Q: The target is the transferrin binding protein-like solute binding protein from Neisseria.

Target sequence: MTGEQKSYDFVLGDITPTSGSHAVPTSGTATYSGLSLISNIGGGAWSQGTSRFDVDFGRKTINGIVSTSPYTLNLSGNIDGASFNGDKDGISMKGNFYGPNAAELGGVFKGSAIEGDITNFTGSFGAKKQ

Starting minibinder sequence: MLEIFQIQYKNDENPVDIVYAIVYDGDPDEMKVVEIDLNKKEITGYEPSEEKKEKIIEKVRSVLQ

The two are predicted to dock like this:
Amino acid sequence: MTGEQKSYDFVLGDITPTSGSHAVPTSGTATYSGLSLISNIGGGAWSQGTSRFDVDFGRKTINGIVSTSPYTLNLSGNIDGASFNGDKDGISMKGNFYGPNAAELGGVFKGSAIEGDITNFTGSFGAKKQ
Amino acid sequence: MLEIFQIQYKNDENPVDIVYAIVYDGDPDEMKVVEIDLNKKEITGYEPSEEKKEKIIEKVRSVLQ
Repeated sequence: MTGEQKSYDFVLGDITPTSGSHAVPTSGTATYSGLSLISNIGGGAWSQGTSRFDVDFGRKTINGIVSTSPYTLNLSGNIDGASFNGDKDGISMKGNFYGPNAAELGGVFKGSAIEGDITNFTGSFGAKKQ
Repeated sequence: MLEIFQIQYKNDENPVDIVYAIVYDGDPDEMKVVEIDLNKKEITGYEPSEEKKEKIIEKVRSVLQ
């Protein structure tokens, strides 16, 4: 009996402060673009793709798309301080803003999706404000 | 500057000495496949600062422990 190949995703960076002149904005909107990684839960194969997020700091919402061929995954959540988390359509995500004034964002996600032939997956994303 | 990591390992190895990772360090066109040797505390395939290397190794160890 051999063990399964496993994967684990994480993000390193300086989390955006929640107070002061470089803190997470409390109003306005921003668009973020970047990259993503995804693998099936259990590890082994991985795919690199893109990410794009729309953030509304006033309403404290974050909505994004991770595209890793052949898959397109929708991520949605709410902001709490410098962090965000959400669960939509069986896909959970959590993450943080990084750098001054939420210059970047990044996080992890997991779940399943019927479209694109993924049944169980984990992944990560990192994006920069446009 | 943030970096994203995906490490890959087998869950039935004990101890786990070497893991492989896919690293994105902010370059939009470049992703690196790296080897992390937990015993030698060496990372090959990308050159983080010594401080970042220590953070990476400690995080990987915490995931495996």

A: All structures and binding effects here come from a computer model, and none are measured.

Q: What does E3L do in the binder's first strand?

A: It is predicted to be harmless. Leucine keeps the backbone hydrogen bond to target L12 and adds side-chain contact with it, while binder K10 and N11 lose contacts at the strand's other end. The starting design remains the baseline.

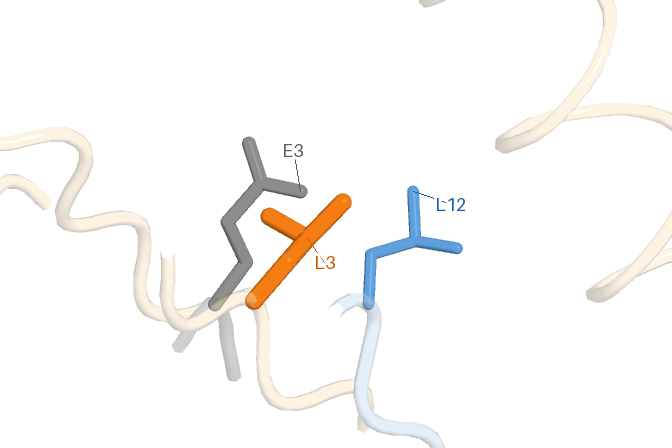
E3L beside target L12, with the old side chain in gray, the new one in orange and the target in blue. Throughout, dashed lines are the polar contacts of just the one model drawn; the text follows the consensus of the predictions, so the two can differ.

Q: What about L2F/F5L/I7V/Q8R, in and just before that strand?

A: This variant is predicted to diminish binding, and the model cannot place it reliably. In the baseline, binder L2 rests against target V11, Y98 and E104, while binder F5 and I7 cover target F10. Shrinking the latter pair may weaken that cover, but no mutation is isolated.

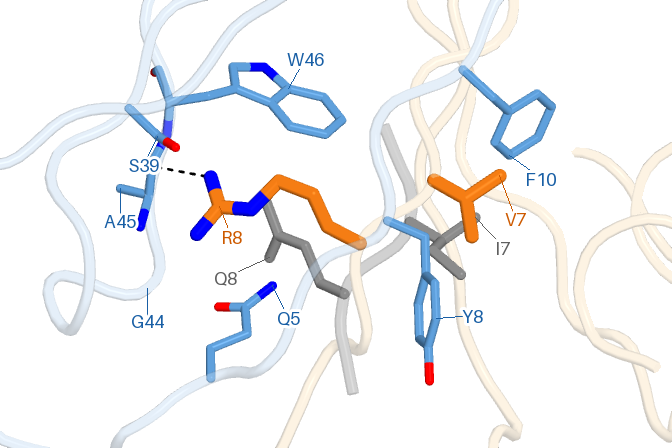
Q8R and I7V with target Q5, Y8, F10 and W46.

Q: And F5I/Q8L?

A: The pair is predicted to be harmful and leaves no dependable pose. Binder F5 gives up an aromatic ring that lies against target F10 and L12, whereas binder Q8 only grazes the target to begin with. Either mutation could be responsible.

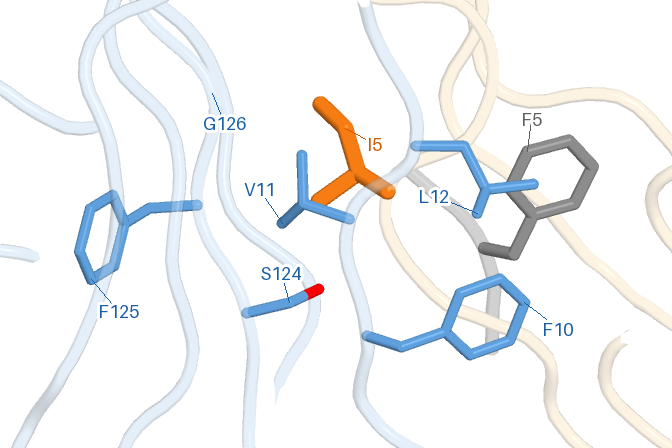
F5I near target F10, V11 and L12.

Q: How does P28A/K59D fare?

A: It is predicted to leave binding essentially unchanged, so the baseline stays. Binder loop position 28 has no lasting target contact either way. On the helix, K59 leans on target F10, while aspartate merely brushes target L12, suggesting that the lysine contact is dispensable here.

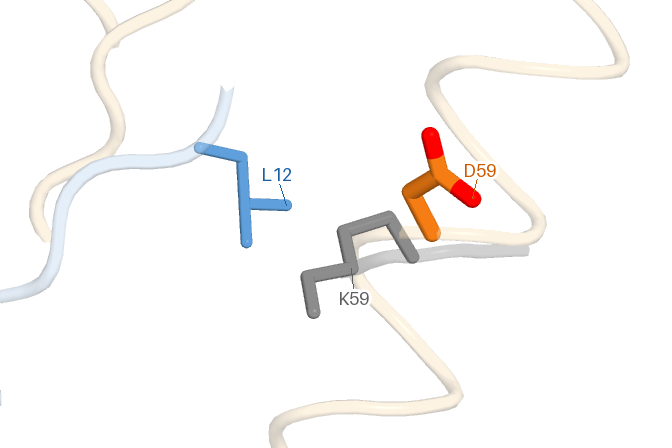
K59D near target L12, with the old binder overlaid on the new pose.

Q: What happens with I4T/D12I?

A: Binding is predicted to diminish, and the placement becomes uncertain. Binder I4 sits among target V11, L37 and F125, a greasy patch that may suit threonine's hydroxyl poorly. Binder D12, in a loop, hardly reaches the target, though its mutation could also contribute.

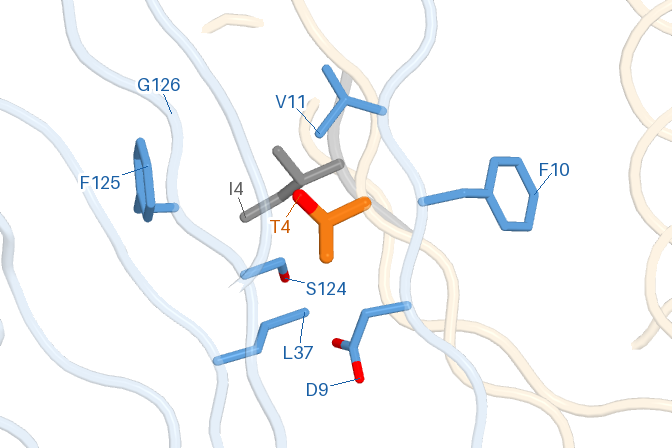
I4T near target V11, L37 and F125, overlaid on the earlier pose.

Q: What does G26T do in the loop after the binder's second strand?

A: It is predicted to boost binding and becomes the baseline. Glycine makes no steady contact, but threonine hydrogen-bonds to target E104, nestles against target G126 and forms a backbone hydrogen bond with target K128. A small side chain bearing a hydroxyl apparently turns this loop into an anchor.

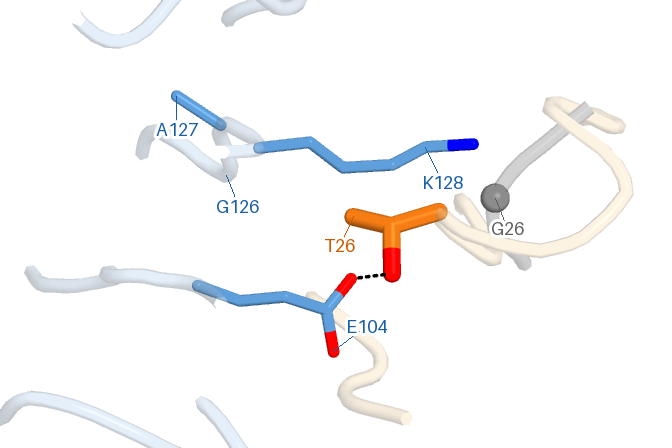
G26T with target E104, G126 and K128.

Q: With T26 in place, what about E3D/K59Y?

A: This is predicted to be harmful. The pose shifts, binder position 3 loses its backbone bond to target L12, and tyrosine only skims target F10, where lysine contacted both Y8 and F10. Aspartate favors strands poorly, which may loosen the pairing, although the tyrosine could matter too.

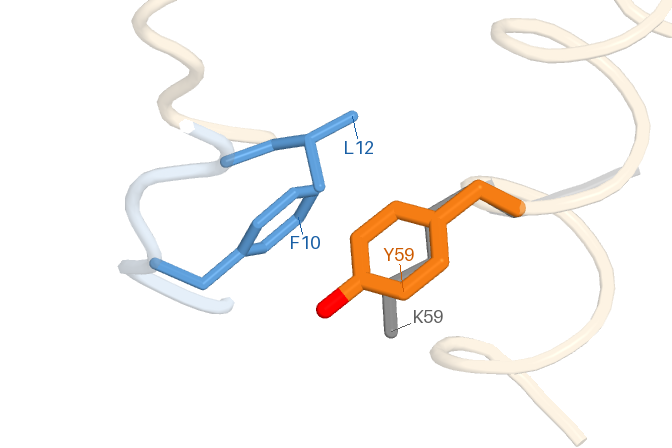
K59Y near target F10 and L12, with the old binder overlaid on the new pose.

Q: And K10Q/Y24H/V60A/V63M?

A: Together they are predicted to diminish binding. In a shifted pose, binder Q10 reaches target W46, H24 hydrogen-bonds to target E104, and M63 adds contact with target F10. However, binder position 24 leaves target L35 and G126, and A60 scarcely reaches target F10. The new contacts seemingly fail to make up for the lost ones.

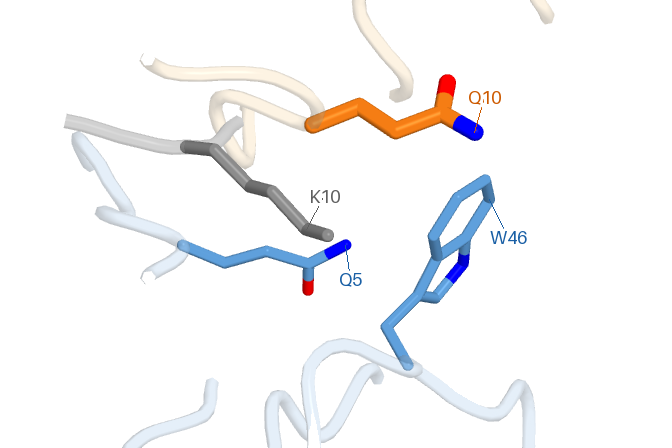
K10Q near target Q5 and W46, with the old binder overlaid on the new pose.

Q: What comes of E3V/F5L/Y9Q/I56Q?

A: The variant is predicted to be very harmful, with no trustworthy pose. In the baseline, binder F5 and the helix residue I56 both touch target L12, and binder Y9 lies along target K6. Removing two rings and making position 56 polar plausibly strips away too much nonpolar surface.

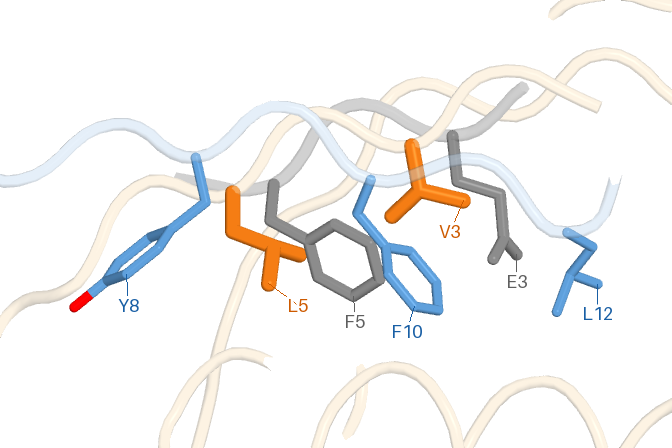
F5L and E3V with target Y8, F10 and L12.

Q: How about Q8F/I22N, on the binder's first and second strands?

A: This pair is predicted to be helpful and becomes the baseline. Phenylalanine gives up a hydrogen bond to target Q5 and only grazes Q5 and K6. Asparagine keeps contact with target W46 but leaves target L37, which binder Q6 now touches. These contacts do not readily explain the gain.

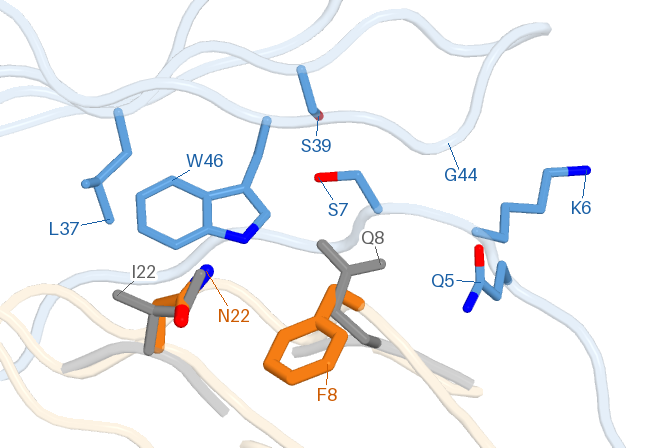
Q8F and I22N with target Q5, K6, L37 and W46.

Q: What does M1Y/F5N/D12P/V60S do to that baseline?

A: It is predicted to diminish binding sharply, and no convincing complex emerges. Binder F5 and V60 both lie against target F10, so small polar replacements probably leave that ring poorly covered. The tyrosine and proline in the loops may add to the damage.

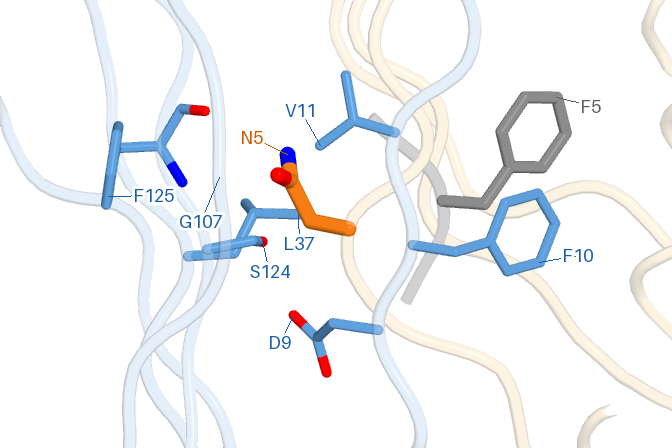
F5N near target F10 and V11, overlaid on the earlier pose.

Q: And Y24E alone?

A: It is predicted to be very harmful, leaving the pose unresolved. Binder Y24 lies against target L35 and G126 and hydrogen-bonds to the backbone of L35. Glutamate removes the ring and could bring negative charge near target E104. The earlier histidine also lost the L35 contact, so tyrosine's size and hydroxyl likely suit this site.

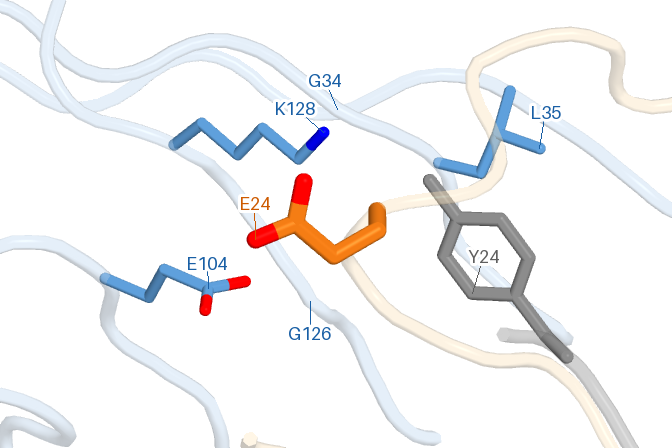
Y24E near target L35, E104 and G126, overlaid on the earlier pose.

Q: What about I7L/N22F?

A: Binding is predicted to diminish. Binder L7 keeps its backbone bond to target Y8, but its side chain moves over to target F10. Binder F22 loses the contact asparagine makes with target W46. Since isoleucine also reached W46, the large ring may simply fit badly.

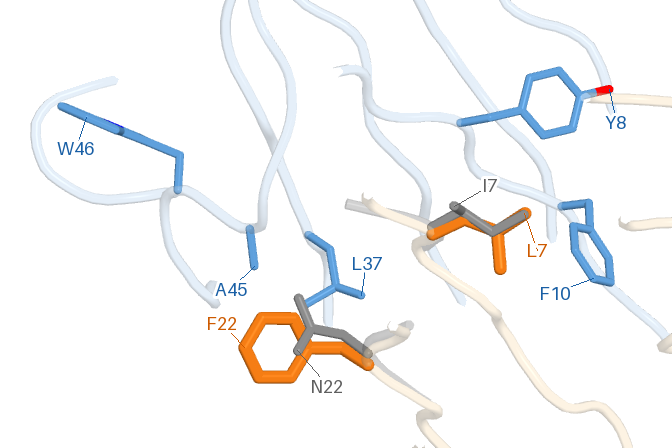
I7L and N22F with target Y8, F10 and W46.

Q: How does Q6I/K59M turn out?

A: It is predicted to be strongly harmful, with no reliable placement. Binder Q6 sits against target D9 and L37, and isoleucine cannot offer that aspartate a side-chain hydrogen bond. Binder K59 contacts target F10 and L12, but it tolerated aspartate earlier, making Q6I the likelier, though unproven, cause.

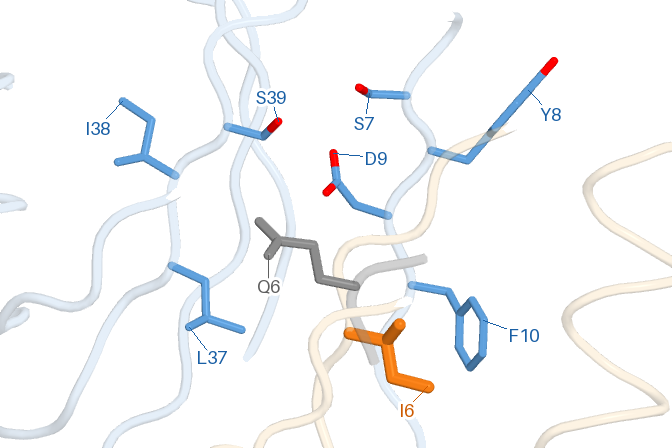
Q6I with target D9 and L37.

Q: And L2K/F5L?

A: These mutations are predicted to diminish binding. Binder L2 fills a mostly hydrophobic site formed by target V11, Y98, E104 and L105, which lysine abandons, perhaps because its charge is costly to bury. Binder L5 keeps the backbone bond to target F10, but its side chain trades target F10 and L12 for V11.

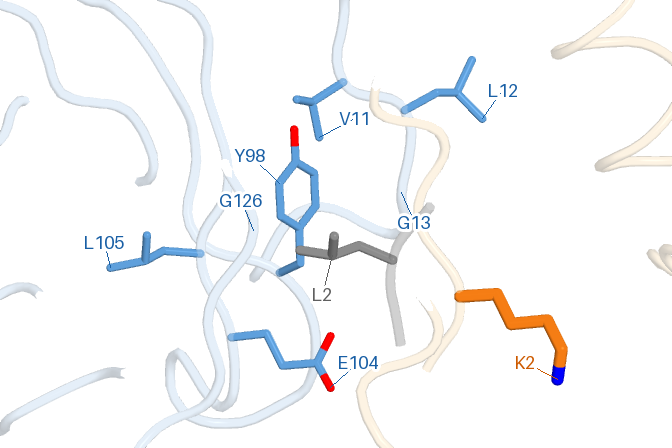
L2K with target V11, Y98, E104 and L105.

Q: What does L2E/E3G do?

A: It is predicted to be highly harmful. Binder E2 leaves the same site for target L12 and comes close to the like-charged target D14, while binder M1 moves into the vacancy. Binder G3 keeps its backbone bond to target L12, though glycine may make the strand floppier. Binder T26 also loses touch with target G126.

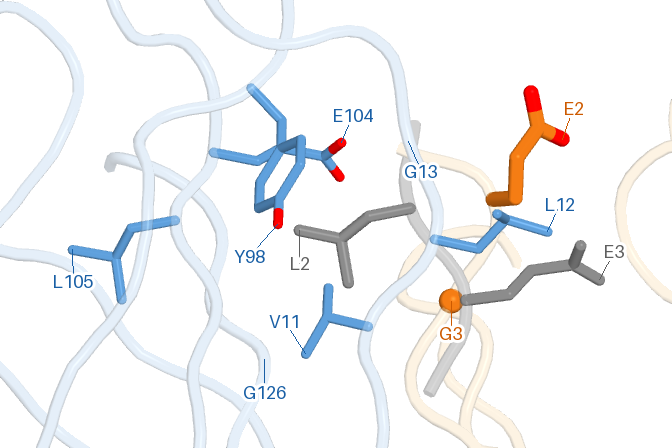
L2E and E3G with target V11, L12, Y98 and E104.

Q: What about E3L/I4A/F5I/M31I?

A: The combination is predicted to boost binding and becomes the baseline. Binder L3 adds contact with target L12 as I5 gives it up, and I5 still holds target F10. Binder A4 makes only light contacts, while I31, on the third strand, adds target L35 to L37 and Q48. E3L was neutral alone and F5I was in a losing variant, so the benefit may depend on context.

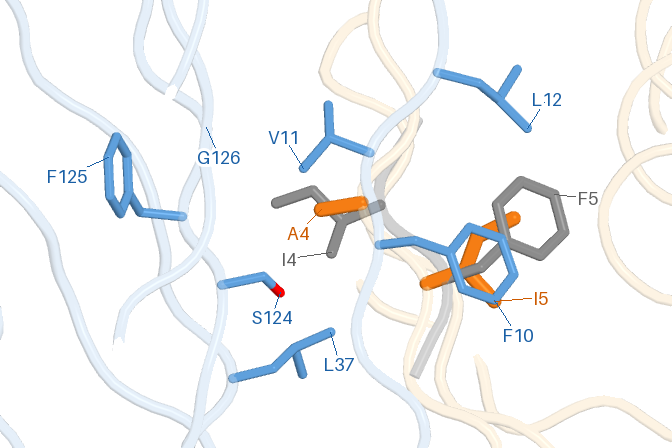
F5I and I4A with target F10, L12, L37 and F125.

Q: And M1G/N11L?

A: This is predicted to be helpful and is carried forward. Binder M1 contacts target G13 and D14, whereas glycine forms a backbone hydrogen bond with target E104. In the loop after the first strand, binder N11 has no stable contact, but leucine settles against target K6, probably along its nonpolar stem. Either mutation could supply the gain.

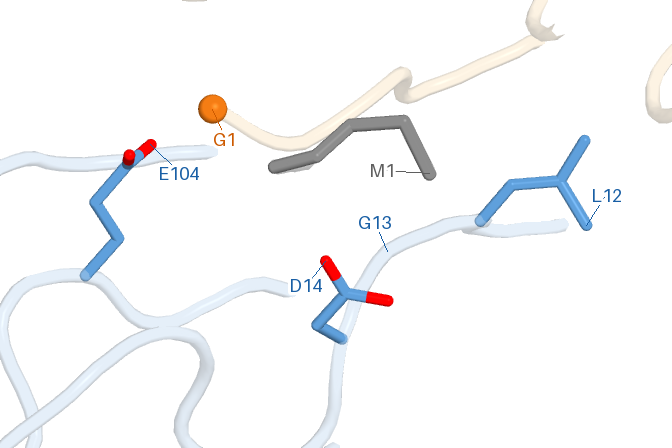
M1G with target G13, D14 and E104.

Q: What does I7L do by itself?

A: It is predicted to be harmless, and the baseline stays. Leucine preserves the backbone bond to target Y8 while losing side-chain contact with it. That tolerance suggests N22F was the larger problem in I7L/N22F, although the baseline has since changed.

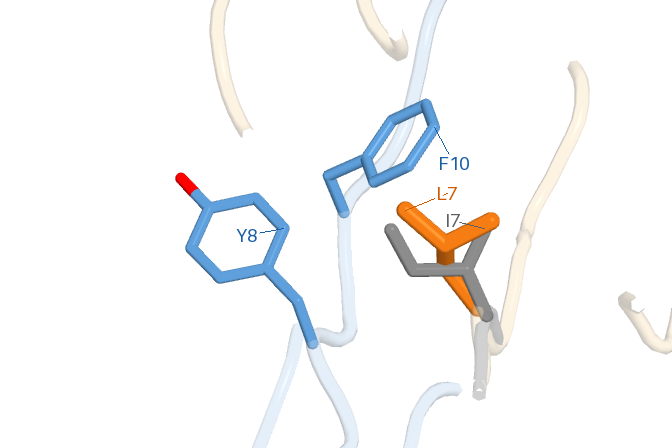
I7L with target Y8 and F10.

Q: Which design is best overall?

A: It carries M1G/E3L/I4A/F5I/Q8F/N11L/I22N/G26T/M31I and is predicted to bind far better than the start, with a confidently modelled interface.

Final sequence: GLLAIQIFYKLDENPVDIVYANVYDTDPDEIKVVEIDLNKKEITGYEPSEEKKEKIIEKVRSVLQ

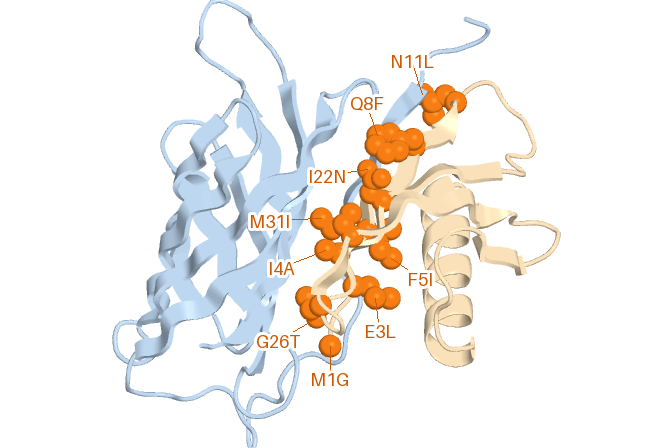
The final complex, with the target in pale blue, the binder in pale orange and mutated side chains as orange spheres.

Q: What does this target want from a binder?

A: The predictions favor strand pairing, with binder positions 3, 5, 7 and 9 making backbone hydrogen bonds to target L12, F10, Y8 and K6. They favor nonpolar side chains at binder positions 5 and 60 against target F10, leucine at 2 beside target V11 and Y98, and glutamine at 6 facing target D9. Binder F8 and N22 end up against target W46, and I31 against target L35 and L37, though none was tested alone.

The clearest single-mutation evidence favors binder Y24 against target L35, and T26 hydrogen-bonding to target E104. Glutamate at 24 is best avoided. Combined variants also argue, less directly, against charge at binder position 2, aspartate or glycine at 3, small polar residues at 5 and 60, and a bulky ring at 22.